# Shaping a minibinder to a DUF1854 surface

A binder for this site has to cover exposed hydrophobic side chains while accommodating the acidic groups and loop backbone around them. Burying nonpolar surface is generally favorable, but polar atoms stripped of water need new partners. The target was a DUF1854 domain-containing protein from the FCB group of bacteria, and the binder was a 64-residue miniprotein. All the outcomes here were predicted from computer models of the two proteins in complex, and neither structures nor binding were measured.

Target sequence: MNLDAQQIKILKDEQGMKVRLNGETLPVDKVALAFPQSDPDRYVGLLDADGHEIGLIENPDKLDKESQDLLDRALREIYFVPTILEIRSVTSRGTSSQWEVVTDDGDRSFKIPDRDALNGSEAPALTITDESGKRYLIPDYWTMAREDREAIRDLLPDKVVRSRARRGARIR

Starting binder sequence: SEDAELRRRIVESVLEDAIRTPSPLEVRIRGASLLLKHAEDSGDEEATRALRAAVDRLRAEAAR

A model of the two together, with the target as the first chain:
Amino acid sequence: MNLDAQQIKILKDEQGMKVRLNGETLPVDKVALAFPQSDPDRYVGLLDADGHEIGLIENPDKLDKESQDLLDRALREIYFVPTILEIRSVTSRGTSSQWEVVTDDGDRSFKIPDRDALNGSEAPALTITDESGKRYLIPDYWTMAREDREAIRDLLPDKVVRSRARRGARIR
Amino acid sequence: SEDAELRRRIVESVLEDAIRTPSPLEVRIRGASLLLKHAEDSGDEEATRALRAAVDRLRAEAAR
Repeated sequence: MNLDAQQIKILKDEQGMKVRLNGETLPVDKVALAFPQSDPDRYVGLLDADGHEIGLIENPDKLDKESQDLLDRALREIYFVPTILEIRSVTSRGTSSQWEVVTDDGDRSFKIPDRDALNGSEAPALTITDESGKRYLIPDYWTMAREDREAIRDLLPDKVVRSRARRGARIR
Repeated sequence: SEDAELRRRIVESVLEDAIRTPSPLEVRIRGASLLLKHAEDSGDEEATRALRAAVDRLRAEAAR
């Protein structure tokens, strides 16, 4: 259902996110963008706990400010990818590791289950997916400080390792 | 001509995103259906054809 943004309200309480429409308040289990790459500011889907669409908001900019803020925060939690600026520590335990990092959106502490959590498909960039499914970006491994590179060297995808020769990056 | 080409590339990118994005299938279908309605209302026959094909493909995927 296409939802009229001027006739709905997004709410959050101790039970989670809800939407008020037609005089009823319905729980929202998940939000999702229809076009996360090509049109990330519009077409927001609201889903219930069974995975069924409650409705779609074509233009969230027409919501009241409180609703916009709640929705933006929920979407940002899902789709914003913090950039790692510094690695404070990586502590390994078996195949898993605990990361303490500084990002462009604050300090983060997260755990990865194994080296498959590091994706190098866009080498020399790295995308790291933590145990909760949240992603983090290293835009260029070879431009990181030496200490930071060393902290994760043994976890690198082969594609990132091989990208070193192409860039001519200096590693000290 | 350049504006038409740029607009066509934007529509194709959005269609590709709607088809291949990991978002829930219901949200993808709803979003593509709204874009189709907008293309129909504006009389953009090329966009209408592409979006109708995308919606049909997504609905076929949902029926499997």

The binder met the target with two helices and their connecting loop. The first helix lay along the target loop running from Phe35 to Ser38, while the second crossed strands bearing the target's Tyr43, Leu47 and Leu56. Every mutation was made in the binder, and each mutant was compared with the template, meaning the best design up to that point.

## The first helix and the target's Phe35 loop

The first mutant, Asp3 to Glu, left predicted binding essentially unchanged. Neither side chain kept a steady contact with the target, so lengthening this acid had little to act on. The starting design remained the template.

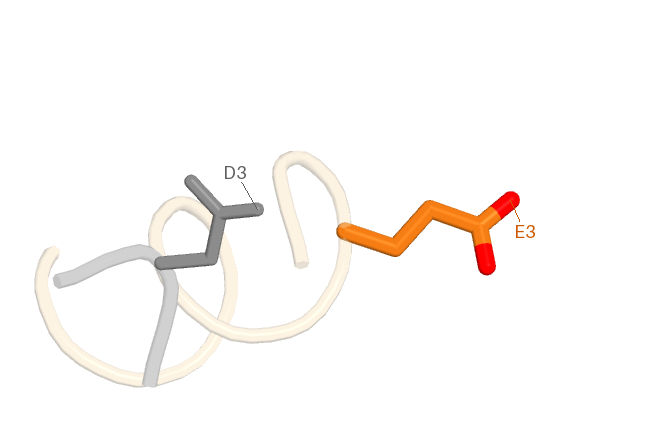
Binder Asp3 to Glu is shown with the old binder overlaid on the new pose and no target residue near enough to draw, in a scheme where old side chains are gray, new ones orange and target residues blue. Here and below, any dashes link polar atoms that lie close in one sampled model; the text goes by what most predictions agree on, which may be fewer bonds.

Val14 to Ile was predicted to bind about as well as the template. Both branched side chains rested on the target's Phe35, and the extra carbon of isoleucine found no new partner. Valine was retained.

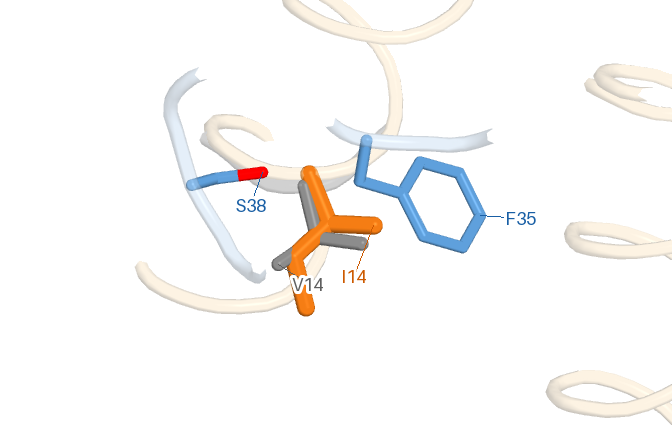
Binder Val14 to Ile is shown beside the target's Phe35 and Ser38.

Leu35 to Phe, on the second helix, was expected to hurt binding and was dropped. The leucine had nestled against the target's Phe35 and Tyr43, whereas the mutant could not be placed reliably. Aromatic neighbors can make another ring look attractive, but a rigid ring may not fit a space that suits leucine.

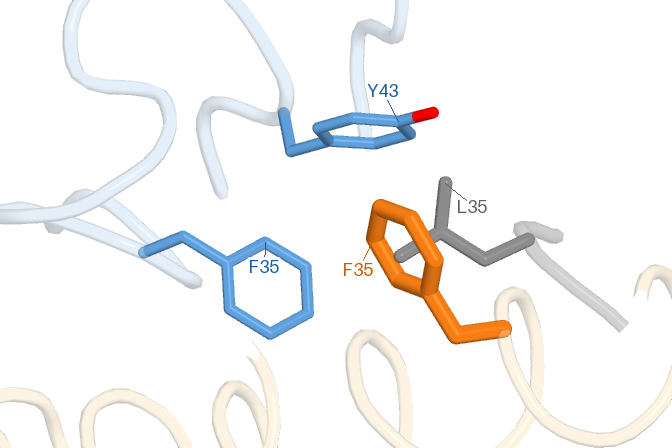
Binder Leu35 to Phe is shown with the target's Phe35 and Tyr43.

With Asp17 to Glu, predicted binding hardly moved. Aspartate had lain against the target's Phe35 and hydrogen-bonded to its Ser38 and the backbone of its Gln37. Glutamate gave up those interactions and leaned on the target's Pro36 and Gln37, while the binder's Thr21 lost touch with Pro36. The new packing may have offset the losses, but the template kept aspartate.

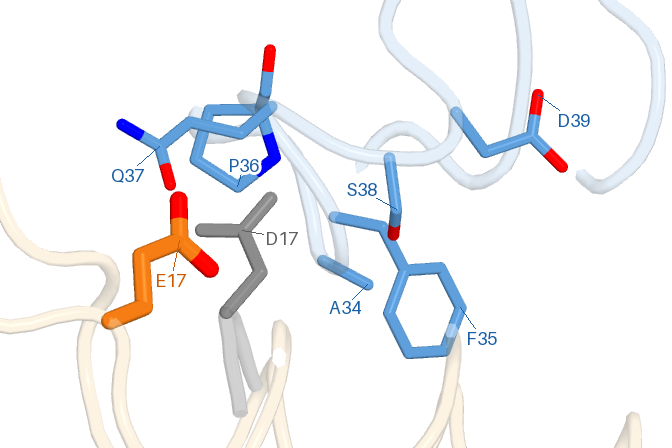
Binder Asp17 to Glu is shown along the target loop from Ala34 to Asp39.

## The second helix across the target's strands

Arg30 to Phe was predicted to diminish binding. Arginine had done two jobs, packing against the target's Glu53 and Leu56 and forming a salt bridge with Glu53. The mutant gave no dependable pose, but phenylalanine cannot pair with a carboxylate, which plausibly contributed. Arginine stayed.

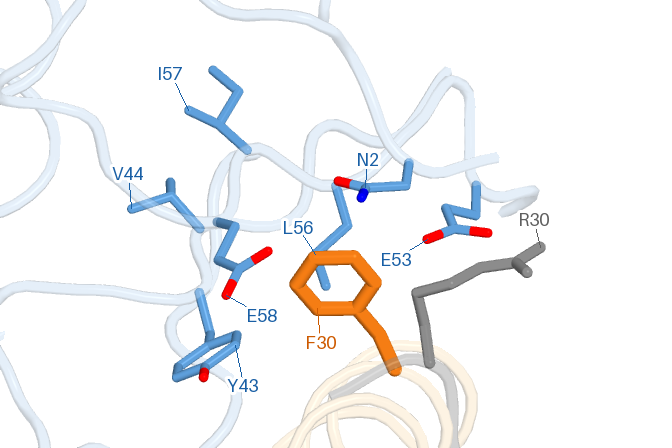
Binder Arg30 to Phe is overlaid on the earlier pose, near target residues including Tyr43, Glu53, Leu56 and Glu58.

Val27 to Phe was predicted to bind worse and was also set aside. Valine had sat on the target's Ala32, Ala34, Gly45 and Leu47, a patch whose small residues let a helix approach closely. The mutant's placement was uncertain, and one reasonable inference is that the ring held the helix away.

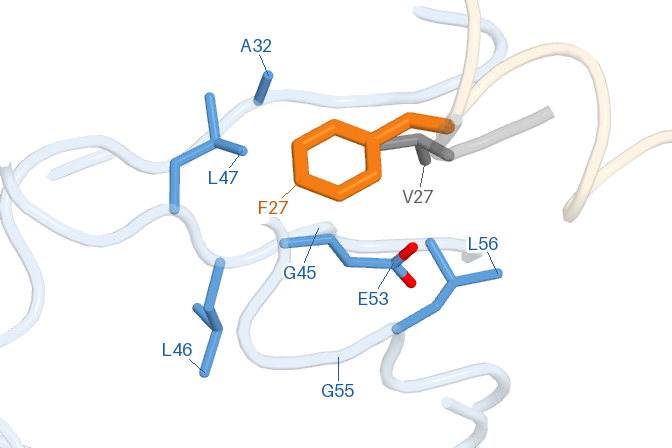
Binder Val27 to Phe is shown with target residues including Ala32, Gly45, Leu47 and Leu56.

The double mutant Ala18 to Glu and Leu34 to Pro was predicted to destabilize the complex, and no reliable pose emerged. Alanine had made no steady contact, while leucine had touched the target's Asn2, Tyr43 and Glu58. Proline lacks the amide hydrogen that a helix needs, making it a natural suspect, but the two effects could not be separated. Neither mutation was kept.

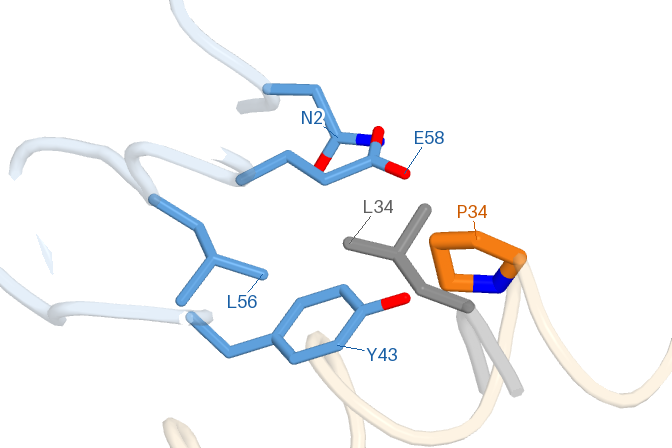
Binder Leu34 to Pro is shown with the target's Asn2, Tyr43, Leu56 and Glu58.

Leu34 to Met was predicted to bind better. Methionine preserved leucine's contacts with the target's Asn2, Tyr43 and Glu58 and also reached its Leu56. An unbranched, flexible chain probably adapted more easily to this partly polar surface. This mutant became the template.

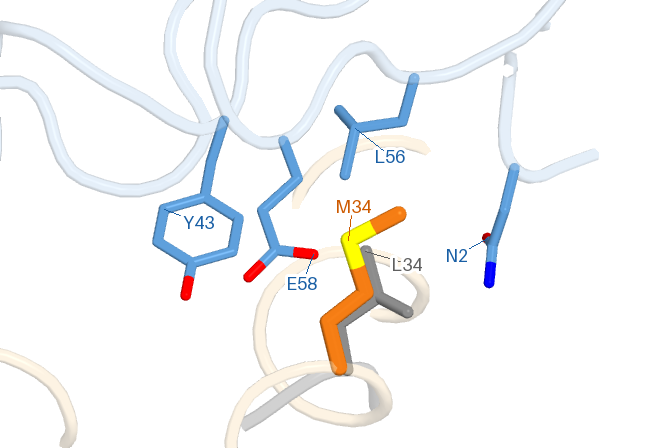
Binder Leu34 to Met is shown among the target's Asn2, Tyr43, Leu56 and Glu58.

Predicted binding improved when Ala32 to Leu was combined with Met34 to Thr. Alanine had only grazed the target's Phe35, whereas leucine packed against it. Threonine gave up methionine's packing on the target's Leu56 and Glu58, but stayed on Tyr43 and hydrogen-bonded to Asn2. Better coverage of the ring, the new polar contact, or both could have been responsible. The pair was carried forward.

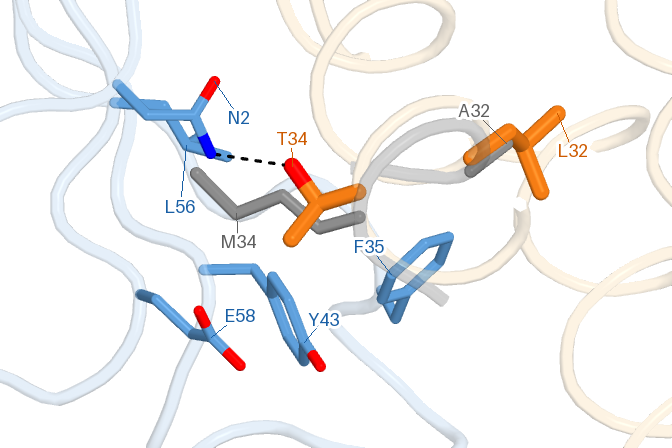
Binder Ala32 to Leu and Met34 to Thr are shown with the target's Asn2, Phe35, Tyr43, Leu56 and Glu58.

Gly31 to Gln was predicted to bind far worse and was discarded. Glycine had lightly brushed the target's Ala34, Phe35, Tyr43 and Leu56, and the mutant had no trustworthy pose. Faint contacts can look like an invitation to add a side chain, but with neighbors on so many sides there was probably no room for glutamine.

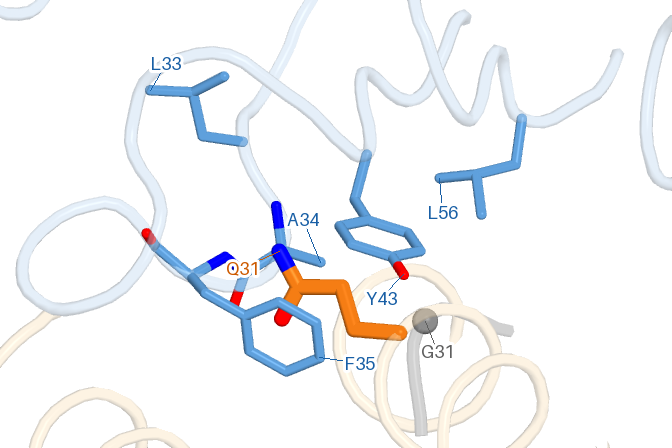
Binder Gly31 to Gln is overlaid on the earlier pose amid the target's Leu33, Ala34, Phe35, Tyr43 and Leu56.

## Around the target's Phe35 and Ser38

Leu32 to Trp was expected to hurt binding severely. Leucine had packed on the target's Phe35, but with tryptophan the binder could not be positioned with confidence. The broad indole may have crowded that ring or the binder's own helices. The template kept leucine.

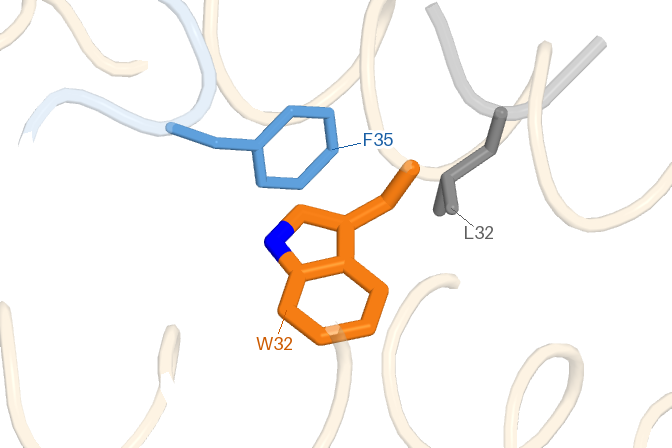
Binder Leu32 to Trp is shown next to the target's Phe35.

Val14 to Ile, tried on the current template, was predicted to boost binding and was adopted. Both residues again touched the target's Phe35, so the contacts did not explain the gain. The same mutation had been neutral before the binder acquired Leu32 and Thr34, suggesting that its value depended on its surroundings.

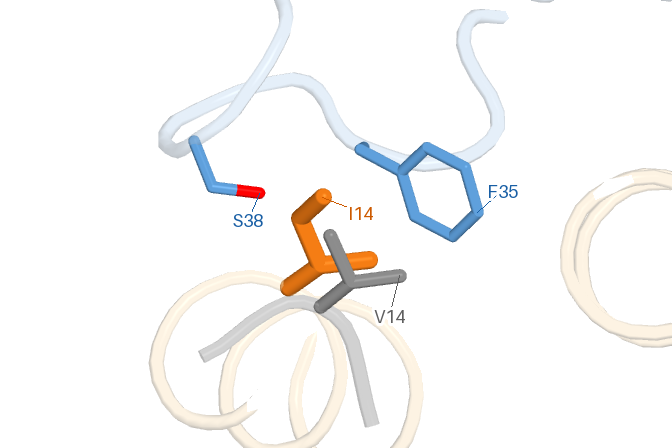
Binder Val14 to Ile is shown in the later template with the target's Phe35 and Ser38.

Asp17 to Glu together with Ser23 to Gln sharply reduced predicted binding, and both were rejected. In this template, aspartate hydrogen-bonded to the target's Gln37 and Ser38 backbone and to the Ser38 side chain, while serine bonded to the backbone of the target's Leu33. The mutant's pose was unresolved, though longer side chains could have upset these close interactions. Glutamate alone had been tolerated, which cast suspicion on glutamine, but that was in a different template and did not settle the question.

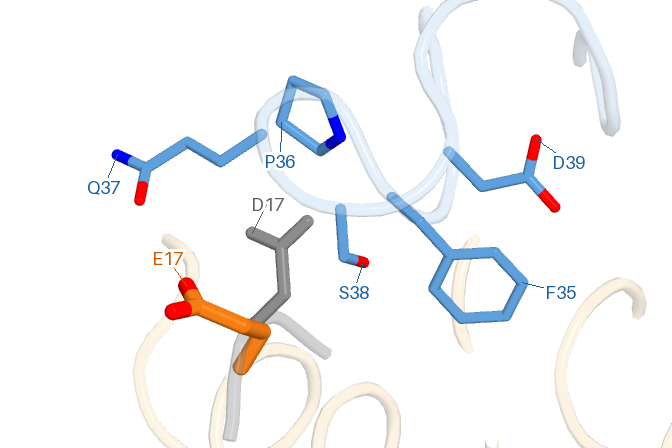
Binder Asp17 to Glu is overlaid on the earlier pose beside the target loop from Phe35 to Asp39.

## Beside the target's Glu53 and Leu47

Glu26 to Ser was predicted to stabilize the complex. Glutamate had packed on the target's Glu53 and hydrogen-bonded to its backbone, at the price of bringing two negative charges together. Serine only skimmed the target's Leu47 and Glu53. Relieving the repulsion apparently outweighed the lost contacts, and serine entered the template.

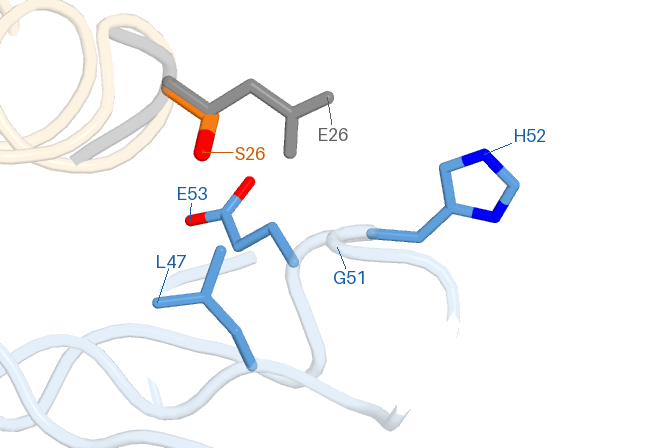
Binder Glu26 to Ser is shown with the target's Leu47, Gly51, His52 and Glu53.

The mutant carrying Val27 to Tyr and Arg30 to Thr was predicted to bind much worse, yielded no credible pose and was abandoned. Valine had fitted the target's patch around Gly45, and arginine had contacted the target's Met1 and Leu56 while pairing with Glu53. Tyrosine added bulk much as phenylalanine had, and threonine could not form the salt bridge. Either could have caused the decline.

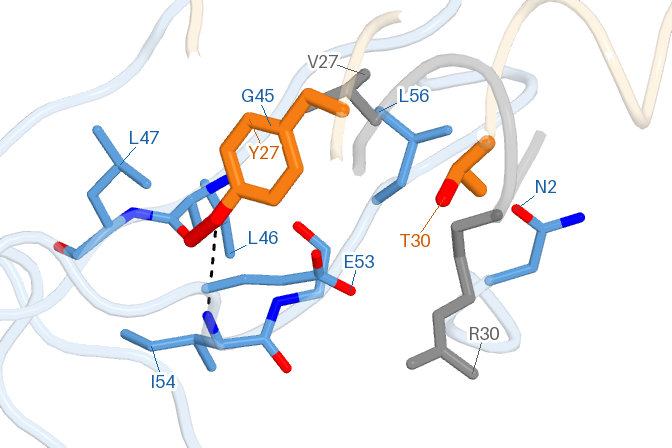
Binder Val27 to Tyr and Arg30 to Thr are shown with target residues including Gly45, Leu47, Glu53 and Leu56.

## The first helix against the target's Gln37 and Ser38

Asp17 to Phe was predicted to diminish binding greatly, so aspartate stayed. The model could not settle on a pose, but a phenyl ring has no way to replace the acid's hydrogen bonds to the target's Gln37 and Ser38. Since glutamate had once lost those bonds at little cost, the ring's bulk or nonpolar character probably mattered too.

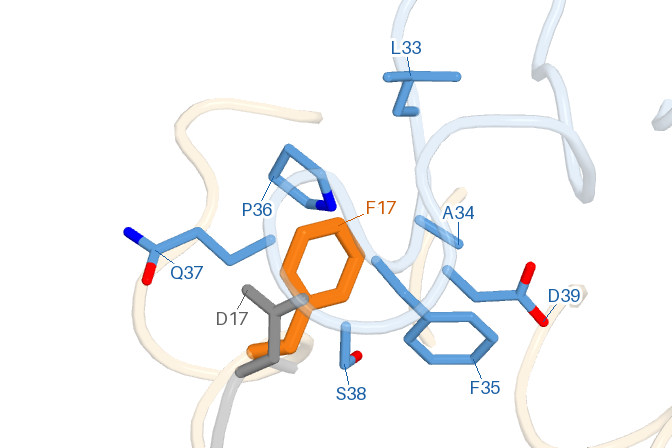
Binder Asp17 to Phe is overlaid on the earlier pose along the target loop from Leu33 to Asp39.

Ile14 to Leu made no appreciable difference to predicted binding. Leucine remained on the target's Phe35 and also touched its Ser38, while the binder's Pro24 lost contact with the target's Ala32. These changes may have balanced out, and isoleucine was retained.

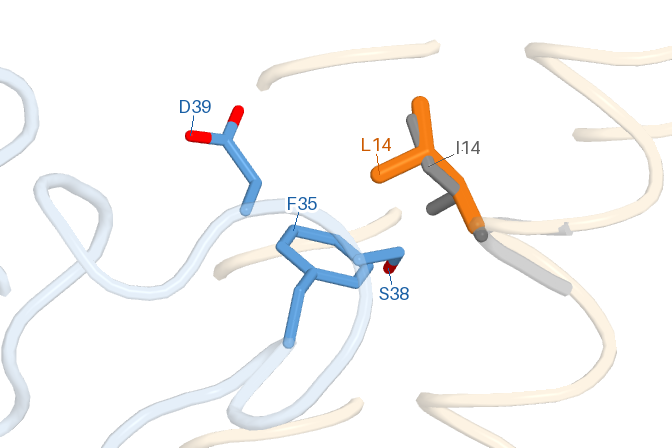
Binder Ile14 to Leu is shown with the target's Phe35, Ser38 and Asp39.

## The whole interface

The best design differed from the start by Val14 to Ile, Glu26 to Ser, Ala32 to Leu and Leu34 to Thr. It was predicted to bind far better, with a confidently modeled interface.

Final binder sequence: SEDAELRRRIVESILEDAIRTPSPLSVRIRGLSTLLKHAEDSGDEEATRALRAAVDRLRAEAAR

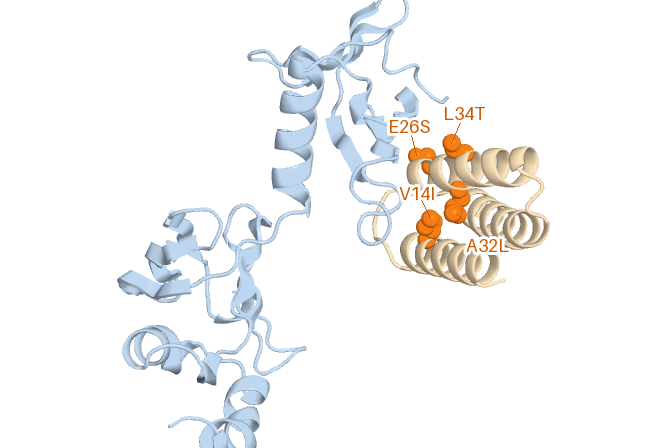
The final complex is shown with the target in pale blue, the binder in pale orange and the side chains that differ from the start as orange spheres.

The predictions favored surrounding the target's Phe35 with aliphatic side chains: isoleucine or leucine at binder position 14 and leucine at 32 and 35, with Ala18 alongside. They also favored a compact Val27 and Gly31 where the second helix approached the target most closely. The binder's Thr21 and Pro24 added packing, although neither was varied.

At the polar edges, the favored binder had Asp17 against the target's Gln37 and Ser38, Arg30 paired with the target's Glu53, and a small neutral residue at 26. Position 34 accommodated methionine for packing or, alongside Leu32, threonine bonded to the target's Asn2. The binder's Ser23 and His38 supplied hydrogen bonds to the target's Leu33 backbone and Glu58, respectively, though their separate worth was untested.

The predictions argued against an acid beside the target's Glu53, a long side chain at binder position 31, and aromatic rings at binder positions 17, 27, 30, 32 and 35. Modest side chains that fitted closely and respected the neighboring charges fared best in the models.